Client: What stands out at this site on Enterocin A immunity protein?

Consultant: A tyrosine, set beside a leucine and a second tyrosine on a largely helical surface, with polar and charged residues around them.

Client: Here is the target sequence: MKAAETDPRKQAQQLIHDLYNRLIKRENPPETVTDITDVLLQVYRKLDNEKNPAALVNRLVNYIYRVGFDNKVHFDKAEEQLIIDLGTISNRAGFNGVYRSDAGNKAQFYSVFDR

And here is the starting antibody Fv: VH: EVQLVESGGGLVQPGGSLRLSCAASGFTSHRSTDNWVRQAPGKGLEWVGEIKLKPYSETTHYAESVKGRFTISRDDSKNSLYLQMNSLKTEDTAVYYCARFVETLPLVDDDDDGLDPWGQGTTVTVSS VL: DIVMTQTPLSLSVTPGQPASISCKSSQSLVDSYGFTRLNWVLQKPGQSPQRLIYEVKYRSSGVPDRFSGSGSGTDFTLKISRVEAEDVGVYYCMQLLSYVTFGQGTKLEIK

Computed backbone of the complex, before any changes:
């Protein structure tokens, strides 16, 4: 775990892994949860070569909060802590949150070449 | 721990019908599919079909060799998978396994959620 | 349908010697997330199949490190660095990109 502790990219990937594994265990999850797990997969892979991992993680966190609020998704305490920890990684790397009107749009995480 | 147990196999004449059941214990995931796989005597594994678990639909897909004759369904209240086999042919003789395949990622822990459990199999013999 | 082709279909190996099994797919197994949907399955004599390797190279829990998987795109290899008696069985490659297809199987026996 030492590489993950010193590399924000690896730390984010570990948190994404932990959150993903919790969310896929939900029985009969709402569409919002399935969308969140899709986005987690996209972000996990994009982080391998992302030039600005803190910004990508910030967009992920904003997406999760926005769609979770809009659709009244309940996260348990462990899941909430994982989301908080992801947000801390983006802040600790010196990235400040930036307002985005498209925060709840999962398309922001896909590219033409990812199809 | 997820465990799968098949039942319902037996001897049936060509043109007959048989219904297989697969009882599951443990969780299900929107990232998993429940599958039937068969193995004819002395032959390799052949995928029969799947049913996906999605919040909004349970879509199915079948191998060409069984389309129109076999139907996969689930009873979520019993965590059970079914294979309805109609118009059986001698070529359908096989051991039938149920299996649950999780969309596997490098990050998925094998100890937690990465297992692809298979049942023990149930034998179907189609003979006159 | 994606066709999976294994070679060889049969291996007879002296204990302690290496073994190598090739699997080729009719199209790339890389999904939209960039993961390669290729598993290896082992069926020991008289047993149900069990997953051996997932995502090309990751060993399932309890699988010894003498098993290794490699490859990319359409060409994949399973290697056993030193074959032991407990390794006998039939090895299948299996694609999970578009539904499921198995290779023909490779029977491993001890000389």
């Amino acid at each position: 775990m030492k590489a993950a502790e010193t590399d924000p990219r690896k730390q984010a990937q570990q948190l994404i892994h932990d959150l993903y594994n919790r969310l896929i265990k939900r029985e009969n999850p709402p569409e919002t949860v399935t969308d969140i797990t899709d986005v987690l997969l996209q972000v996990y892979r994009k982080l391998d070569n992302e030039k600005n991992p803190a910004a990508l993680v910030n967009r992920l966190v904003n997406y999760i909060y926005r769609v979770g609020f809009d659709n009244k998704v309940h996260f348990d305490k462990a899941e909430e802590q994982l989301i908080i920890d992801l947000g801390t990684i983006s802040n600790r790397a010196g990235f400040n949150g930036v307002y985005r009107s498209d925060a709840g749009n999962k398309a922001q995480f896909y590219s033409v070449f990812d199809r | 721990e997820v465990q799968l147990v098949e039942s319902g196999g037996g001897l049936v004449q060509p043109g007959g019908s048989l219904r297989l059941s697969c009882a599951a214990s443990g969780f299900t995931s929107h990232r998993s599919t429940d599958n039937w796989v068969r193995q004819a005597p002395g032959k390799g594994l052949e995928w029969v079909g799947e049913i996906k678990l999605k919040p909004y639909s349970e879509t199915t897909h079948y191998a060409e060799s069984v389309k129109g004759r076999f139907t996969i369904s689930r009873d979520d209240s019993k965590n059970s998978l079914y294979l309805q086999m109609n118009s059986l042919k001698t070529e359908d003789t096989a051991v039938y396994y149920c299996a649950r395949f999780v969309e596997t990622l490098p990050l998925v822990d094998d100890d937690d959620d990465g297992l692809d459990p298979w049942g023990q199999g149930t034998t179907v013999t189609v003979s006159s | 349908d994606i066709v999976m082709t294994q070679t060889p279909l049969s291996l007879s190996v002296t204990p302690g010697q290496p073994a190598s099994i090739s699997c080729k797919s009719s199209q790339s197994l890389v999904d939209s997330y960039g993961f390669t949907r290729l598993n290896w399955v082992l069926q020991k004599p008289g047993q149900s199949p069990q997953r051996l390797i997932y995502e090309v190279k990751y060993r399932s829990s309890g699988v010894p490190d003498r098993f290794s998987g490699s490859g990319s795109g359409t060409d994949f290899t399973l290697k056993i660095s030193r074959v032991e008696a407990e390794d006998v069985g039939v090895y299948y490659c299996m694609q999970l990109l578009s539904y499921v297809t198995f290779g023909q199987g490779t029977k491993l026996e001890i000389k």

How do they meet?

Consultant: All structures and binding effects here are computed predictions, not measurements. H: and L: mark the heavy and light chains, each numbered sequentially, and target residues have no prefix.

That tyrosine, Tyr20, lies against H:Leu105 and H:Leu107 in CDR-H3. In CDR-H1, H:His30 and H:Arg31 hydrogen-bond to Thr37, and the arginine forms a salt bridge with Asp38. L:Tyr33 and L:Phe35 in CDR-L1 cover Leu41 and its neighbours.

Client: What does the first trial, H:p.Tyr56Ile + H:p.Leu107Lys, do?

Consultant: Predicted affinity rises, and this becomes the reference, the best design so far and the base for further changes. H:56 in CDR-H2 has no stable contact either way. H:Lys107 still rests on His17, but loses the leucine's backbone hydrogen bond to it and its packing with Tyr20 and Tyr44. H:Pro55 leaves Thr34, while H:Pro106 gains Tyr44, H:Val108 gains Lys10 and H:Ser29 packs against Ile24. CDR-H3 may settle differently, though neither change can be credited alone.

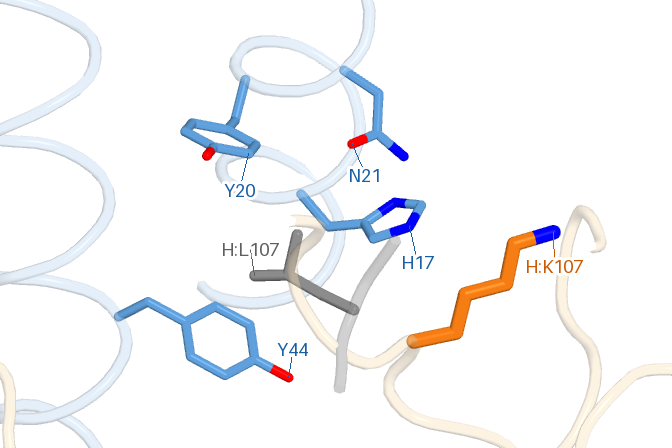
H:p.Leu107Lys is shown with the old side chain gray, the new one orange, and target His17, Tyr20, Asn21 and Tyr44 blue. Throughout, dashed lines are the polar contacts of just the one model drawn; the discussion ignores those that don't recur across predictions.

Client: How about H:p.His30Gln + H:p.Pro106Ile?

Consultant: Predicted affinity falls sharply, so the reference stays. H:His30 nestles among Ile24, Pro29, Thr34 and Thr37, while H:Pro106 lies against Tyr44 and hydrogen-bonds to it through the backbone. The variant cannot be placed reliably, so its contacts are unknown. Losing either the histidine's fit or the proline's stiffness could be responsible.

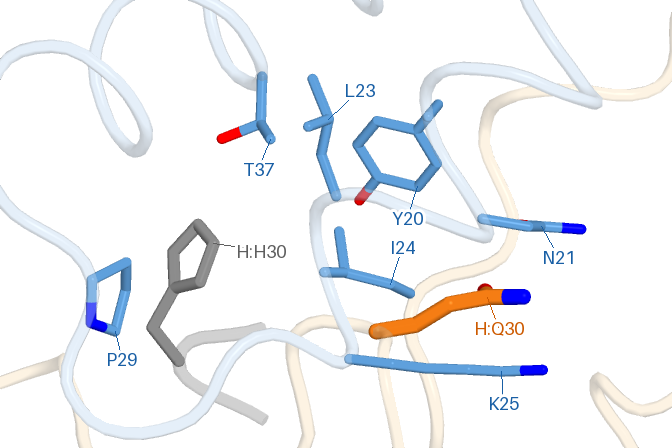
H:p.His30Gln is overlaid on the earlier design's pose, with target Tyr20, Asn21, Leu23, Ile24, Lys25, Pro29 and Thr37.

Client: And H:p.Glu103Ala?

Consultant: It is predicted to bind far worse and is dropped. H:Glu103 in CDR-H3 hydrogen-bonds to Tyr20 through its backbone, which alanine could also do, yet no dependable binding arrangement emerges. That contact does not explain the result; perhaps the loop needs a larger side chain here.

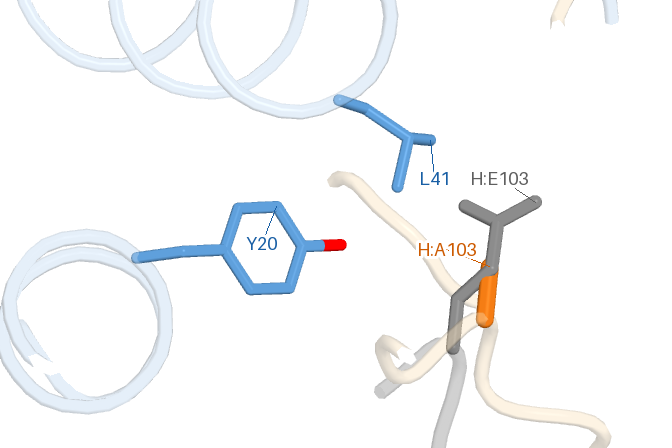
H:p.Glu103Ala appears beside target Tyr20 and Leu41.

Client: What happens with H:p.Pro55His?

Consultant: Predicted affinity is about the same, and the reference stands. The CDR-H2 proline rests against Pro29, whereas histidine only grazes Asn28, Pro29 and Thr34. H:Arg31 also gains packing with Thr37. These small shifts may offset one another.

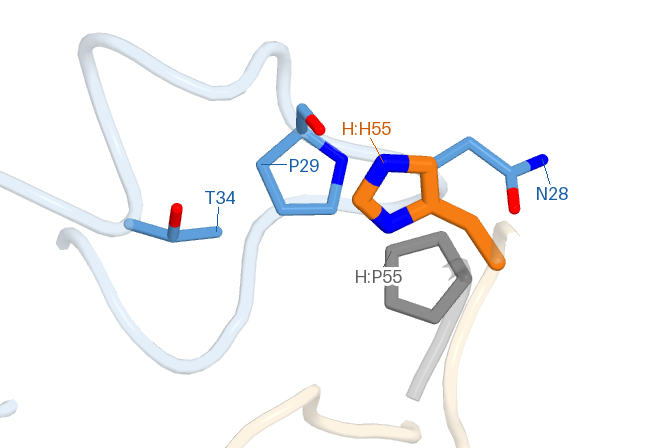
H:p.Pro55His is drawn with target Asn28, Pro29 and Thr34.

Client: What about H:p.Asp113Thr?

Consultant: Predicted binding is essentially unchanged, so the aspartate stays. It only brushes Asn21 from CDR-H3, and threonine makes no lasting contact. H:Ser29 loses its packing with Ile24. The negative charge at H:113 seems to contribute little.

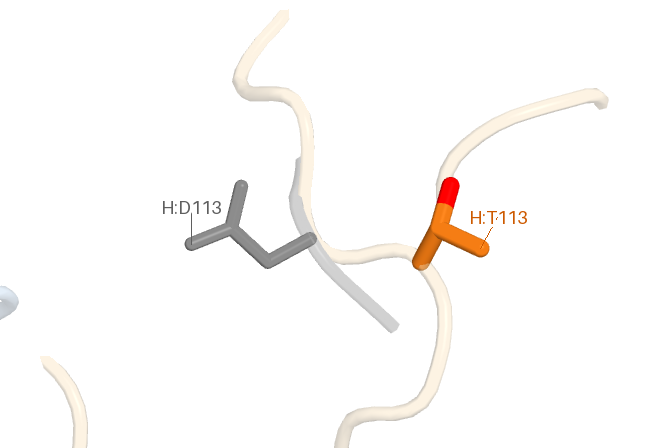
H:p.Asp113Thr is shown with the old binder overlaid on the new pose and no target residue near enough to draw.

Client: How does H:p.Pro106Met + H:p.Val108Thr fare?

Consultant: The pair is predicted to impair binding severely and is set aside. In the reference, H:Pro106 holds Tyr44, and H:Val108 touches Ala4, Lys10, Gln13 and Gln14. The variant has no trustworthy placement. Methionine frees the backbone, and threonine puts a hydroxyl in place of a methyl. Both trials replacing this proline point to a role in shaping the loop, but neither isolates it.

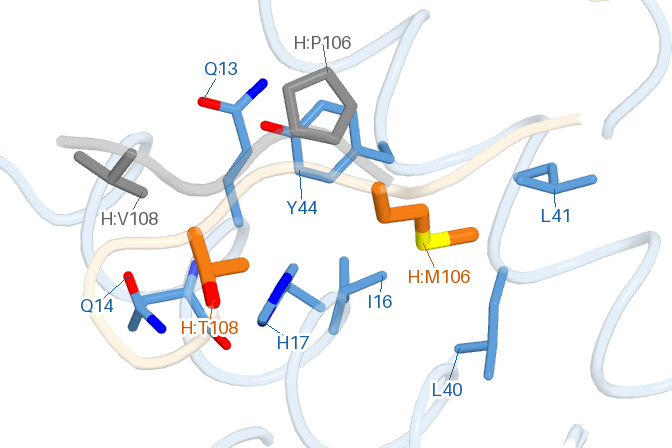
H:p.Pro106Met + H:p.Val108Thr is overlaid on the earlier design's pose, with target Gln13, Gln14, Ile16, His17, Leu40, Leu41 and Tyr44.

Client: And H:p.Leu105Phe + L:p.Tyr33Ser?

Consultant: This is expected to be a much weaker binder, so neither change is kept. H:Leu105 fits among Ile16, His17, Tyr20, Leu41 and Tyr44. L:Tyr33 hydrogen-bonds to Asp38 and lies across it, Leu41 and Gln42. The new contacts are uncertain. Phenylalanine may be too bulky for that hydrophobic patch, serine too short to cover its own, or both.

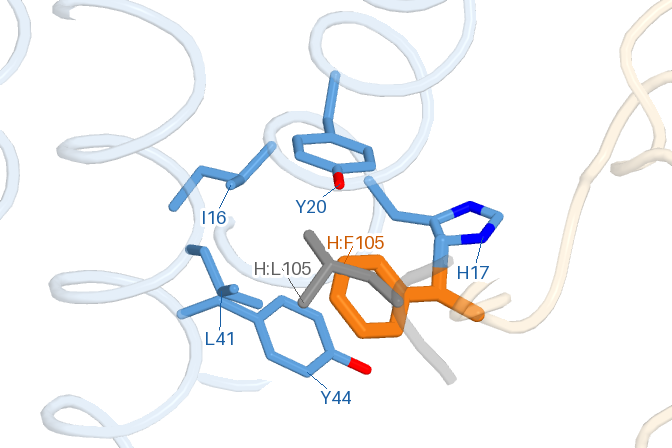
H:p.Leu105Phe appears among target Ile16, His17, Tyr20, Leu41 and Tyr44.

Client: What does H:p.Val108Pro do?

Consultant: It is predicted to bind better and becomes the reference. Proline keeps the contact with Gln14 but gives up Ala4, Lys10 and Gln13, so added packing is not the explanation. Its ring may hold CDR-H3 in a shape suited to the target.

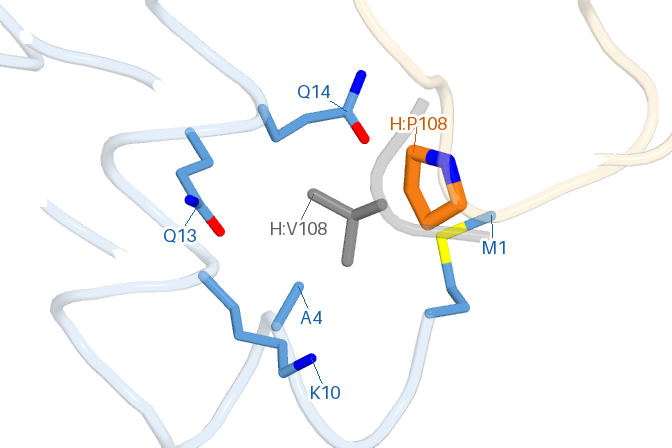
H:p.Val108Pro is drawn with target Met1, Ala4, Lys10, Gln13 and Gln14.

Client: How about H:p.Arg31Ser?

Consultant: Predicted affinity is far lower, and the arginine stays. It packs against Ile24, Thr37 and Asp38, hydrogen-bonds to Thr37 and pairs its charge with Asp38. With serine, the complex cannot be modelled confidently. This single change suggests that the position needs arginine's reach, its polar tip, or both.

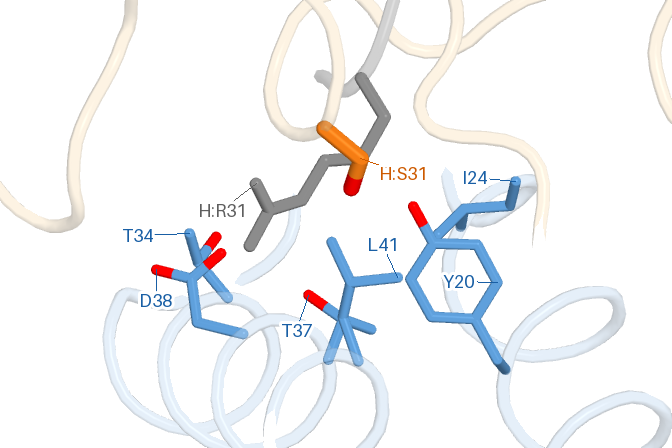
H:p.Arg31Ser is shown with target Tyr20, Ile24, Thr34, Thr37, Asp38 and Leu41.

Client: What comes of H:p.Leu105Ile?

Consultant: Predicted affinity is higher, making this the reference. Isoleucine keeps His17, Tyr20, Leu41 and Tyr44 but loses Ile16, while H:Lys107 gains Gln14. It has leucine's size and branches closer to the backbone, which may suit the patch or steady the loop.

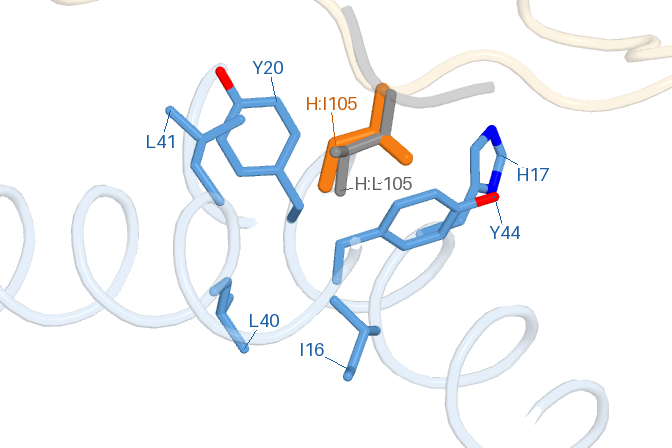
H:p.Leu105Ile appears among target Ile16, His17, Tyr20, Leu40, Leu41 and Tyr44.

Client: And H:p.Phe27Tyr + H:p.Glu103Phe?

Consultant: Together they are predicted to improve binding, and both enter the reference. Either ring at H:27 in CDR-H1 rests on Lys25. H:Phe103 keeps the backbone bond to Tyr20 and adds packing with Leu41, although H:Arg31 loses its salt bridge to Asp38. The added hydrophobic contact is a plausible cause, but the trial does not separate the changes.

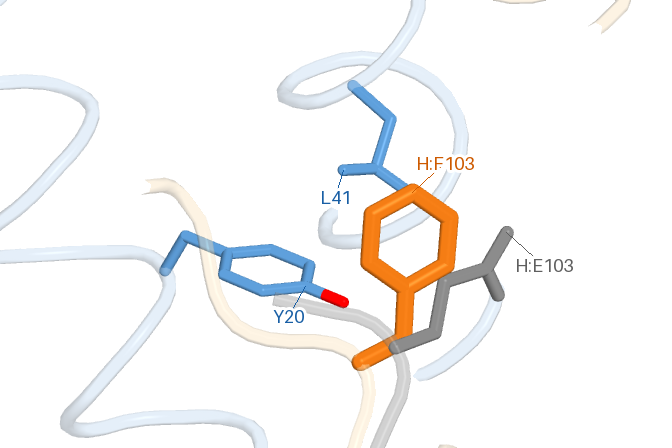
H:p.Glu103Phe is drawn beside target Tyr20 and Leu41.

Client: What about H:p.Pro55Leu + L:p.Tyr58Asn?

Consultant: Predicted affinity falls steeply, leaving the reference in place. H:Pro55 lies against Pro29, and L:Tyr58 in CDR-L2 just skims Arg45. Neither replacement holds a contact. Such modest losses do not readily explain so large an effect.

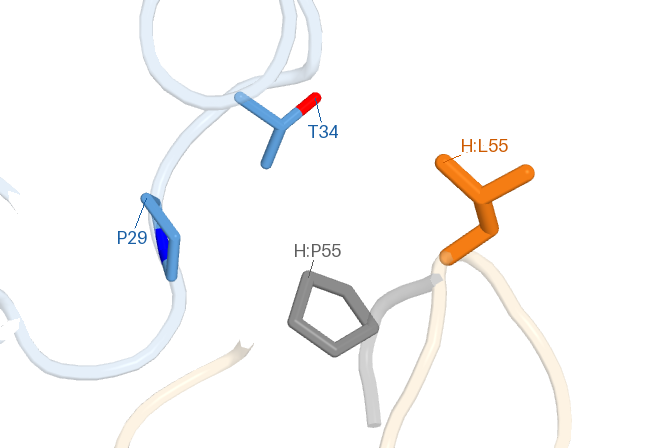
H:p.Pro55Leu is shown with target Pro29 and Thr34.

Client: How does H:p.Arg31Ala + L:p.Tyr33Gln compare?

Consultant: It is predicted to bind much worse and is not carried forward. Even without its salt bridge, H:Arg31 packs against Tyr20 and Ile24 and bonds to Thr37, while L:Tyr33 covers Asp38, Leu41 and Gln42. Where the variant sits is unclear. Shortening the arginine may suffice, given the serine result at H:31, though the glutamine could contribute.

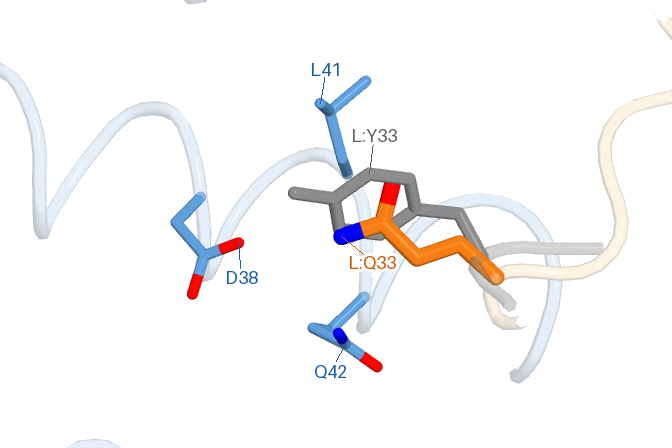
L:p.Tyr33Gln is overlaid on the earlier design's pose, with target Asp38, Leu41 and Gln42.

Client: And H:p.Asp110Ala + L:p.Tyr33Met?

Consultant: Predicted affinity holds roughly level, so the reference is retained. Alanine loses the hydrogen bond from H:Asp110 in CDR-H3 to His17. L:Met33 gives up Asp38 but still covers Leu41 and Gln42. Meanwhile, H:Arg31 regains its packing and salt bridge with Asp38, and H:Lys107 pairs with Asp18, which may compensate.

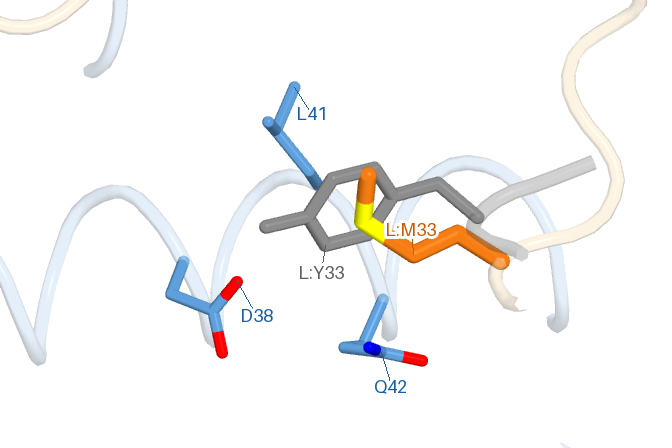
L:p.Tyr33Met appears with target Asp38, Leu41 and Gln42.

Client: Which design ranks highest overall?

Consultant: The one carrying H:p.Phe27Tyr + H:p.Tyr56Ile + H:p.Glu103Phe + H:p.Leu105Ile + H:p.Leu107Lys + H:p.Val108Pro. It is expected to be a far stronger binder than the start, and its interface is modelled with confidence.

Its sequence is: VH: EVQLVESGGGLVQPGGSLRLSCAASGYTSHRSTDNWVRQAPGKGLEWVGEIKLKPISETTHYAESVKGRFTISRDDSKNSLYLQMNSLKTEDTAVYYCARFVFTIPKPDDDDDGLDPWGQGTTVTVSS VL: DIVMTQTPLSLSVTPGQPASISCKSSQSLVDSYGFTRLNWVLQKPGQSPQRLIYEVKYRSSGVPDRFSGSGSGTDFTLKISRVEAEDVGVYYCMQLLSYVTFGQGTKLEIK

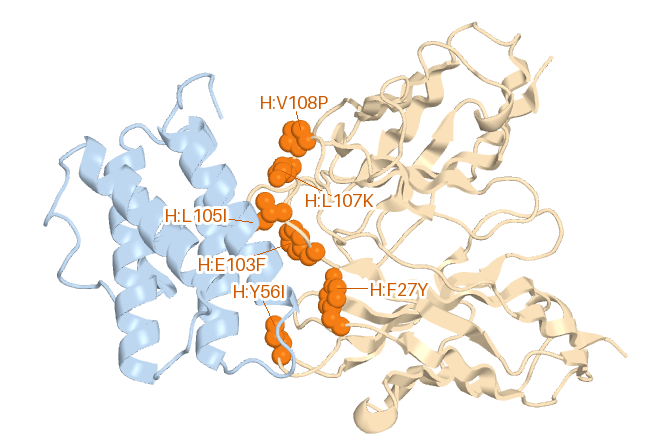
The whole final complex is shown with the target pale blue, the binder pale orange and side chains that differ from the start as orange spheres.

Client: So what does this target want from a binder?

Consultant: The predictions favor hydrophobic cover over Tyr20, Leu41 and Tyr44: a branched aliphatic residue at H:105, preferably isoleucine, a large side chain such as phenylalanine at H:103, and prolines at H:106 and H:108 that may shape the loop. Beside L:Phe35, L:33 appears to need nonpolar bulk against Leu41 and Gln42, from tyrosine or possibly methionine.

Around that patch, they favor H:His30 and H:Arg31 against Ile24 and Thr37. The model also pairs H:Asp112 with Lys25 and L:Glu55 with Arg45, though no trial tests those bridges.

They argue most directly against small side chains at H:31 and H:103. Paired changes also caution, less certainly, against replacing H:His30 or H:Pro106, putting phenylalanine at H:105, using serine or glutamine at L:33, and combining leucine at H:55 with asparagine at L:58.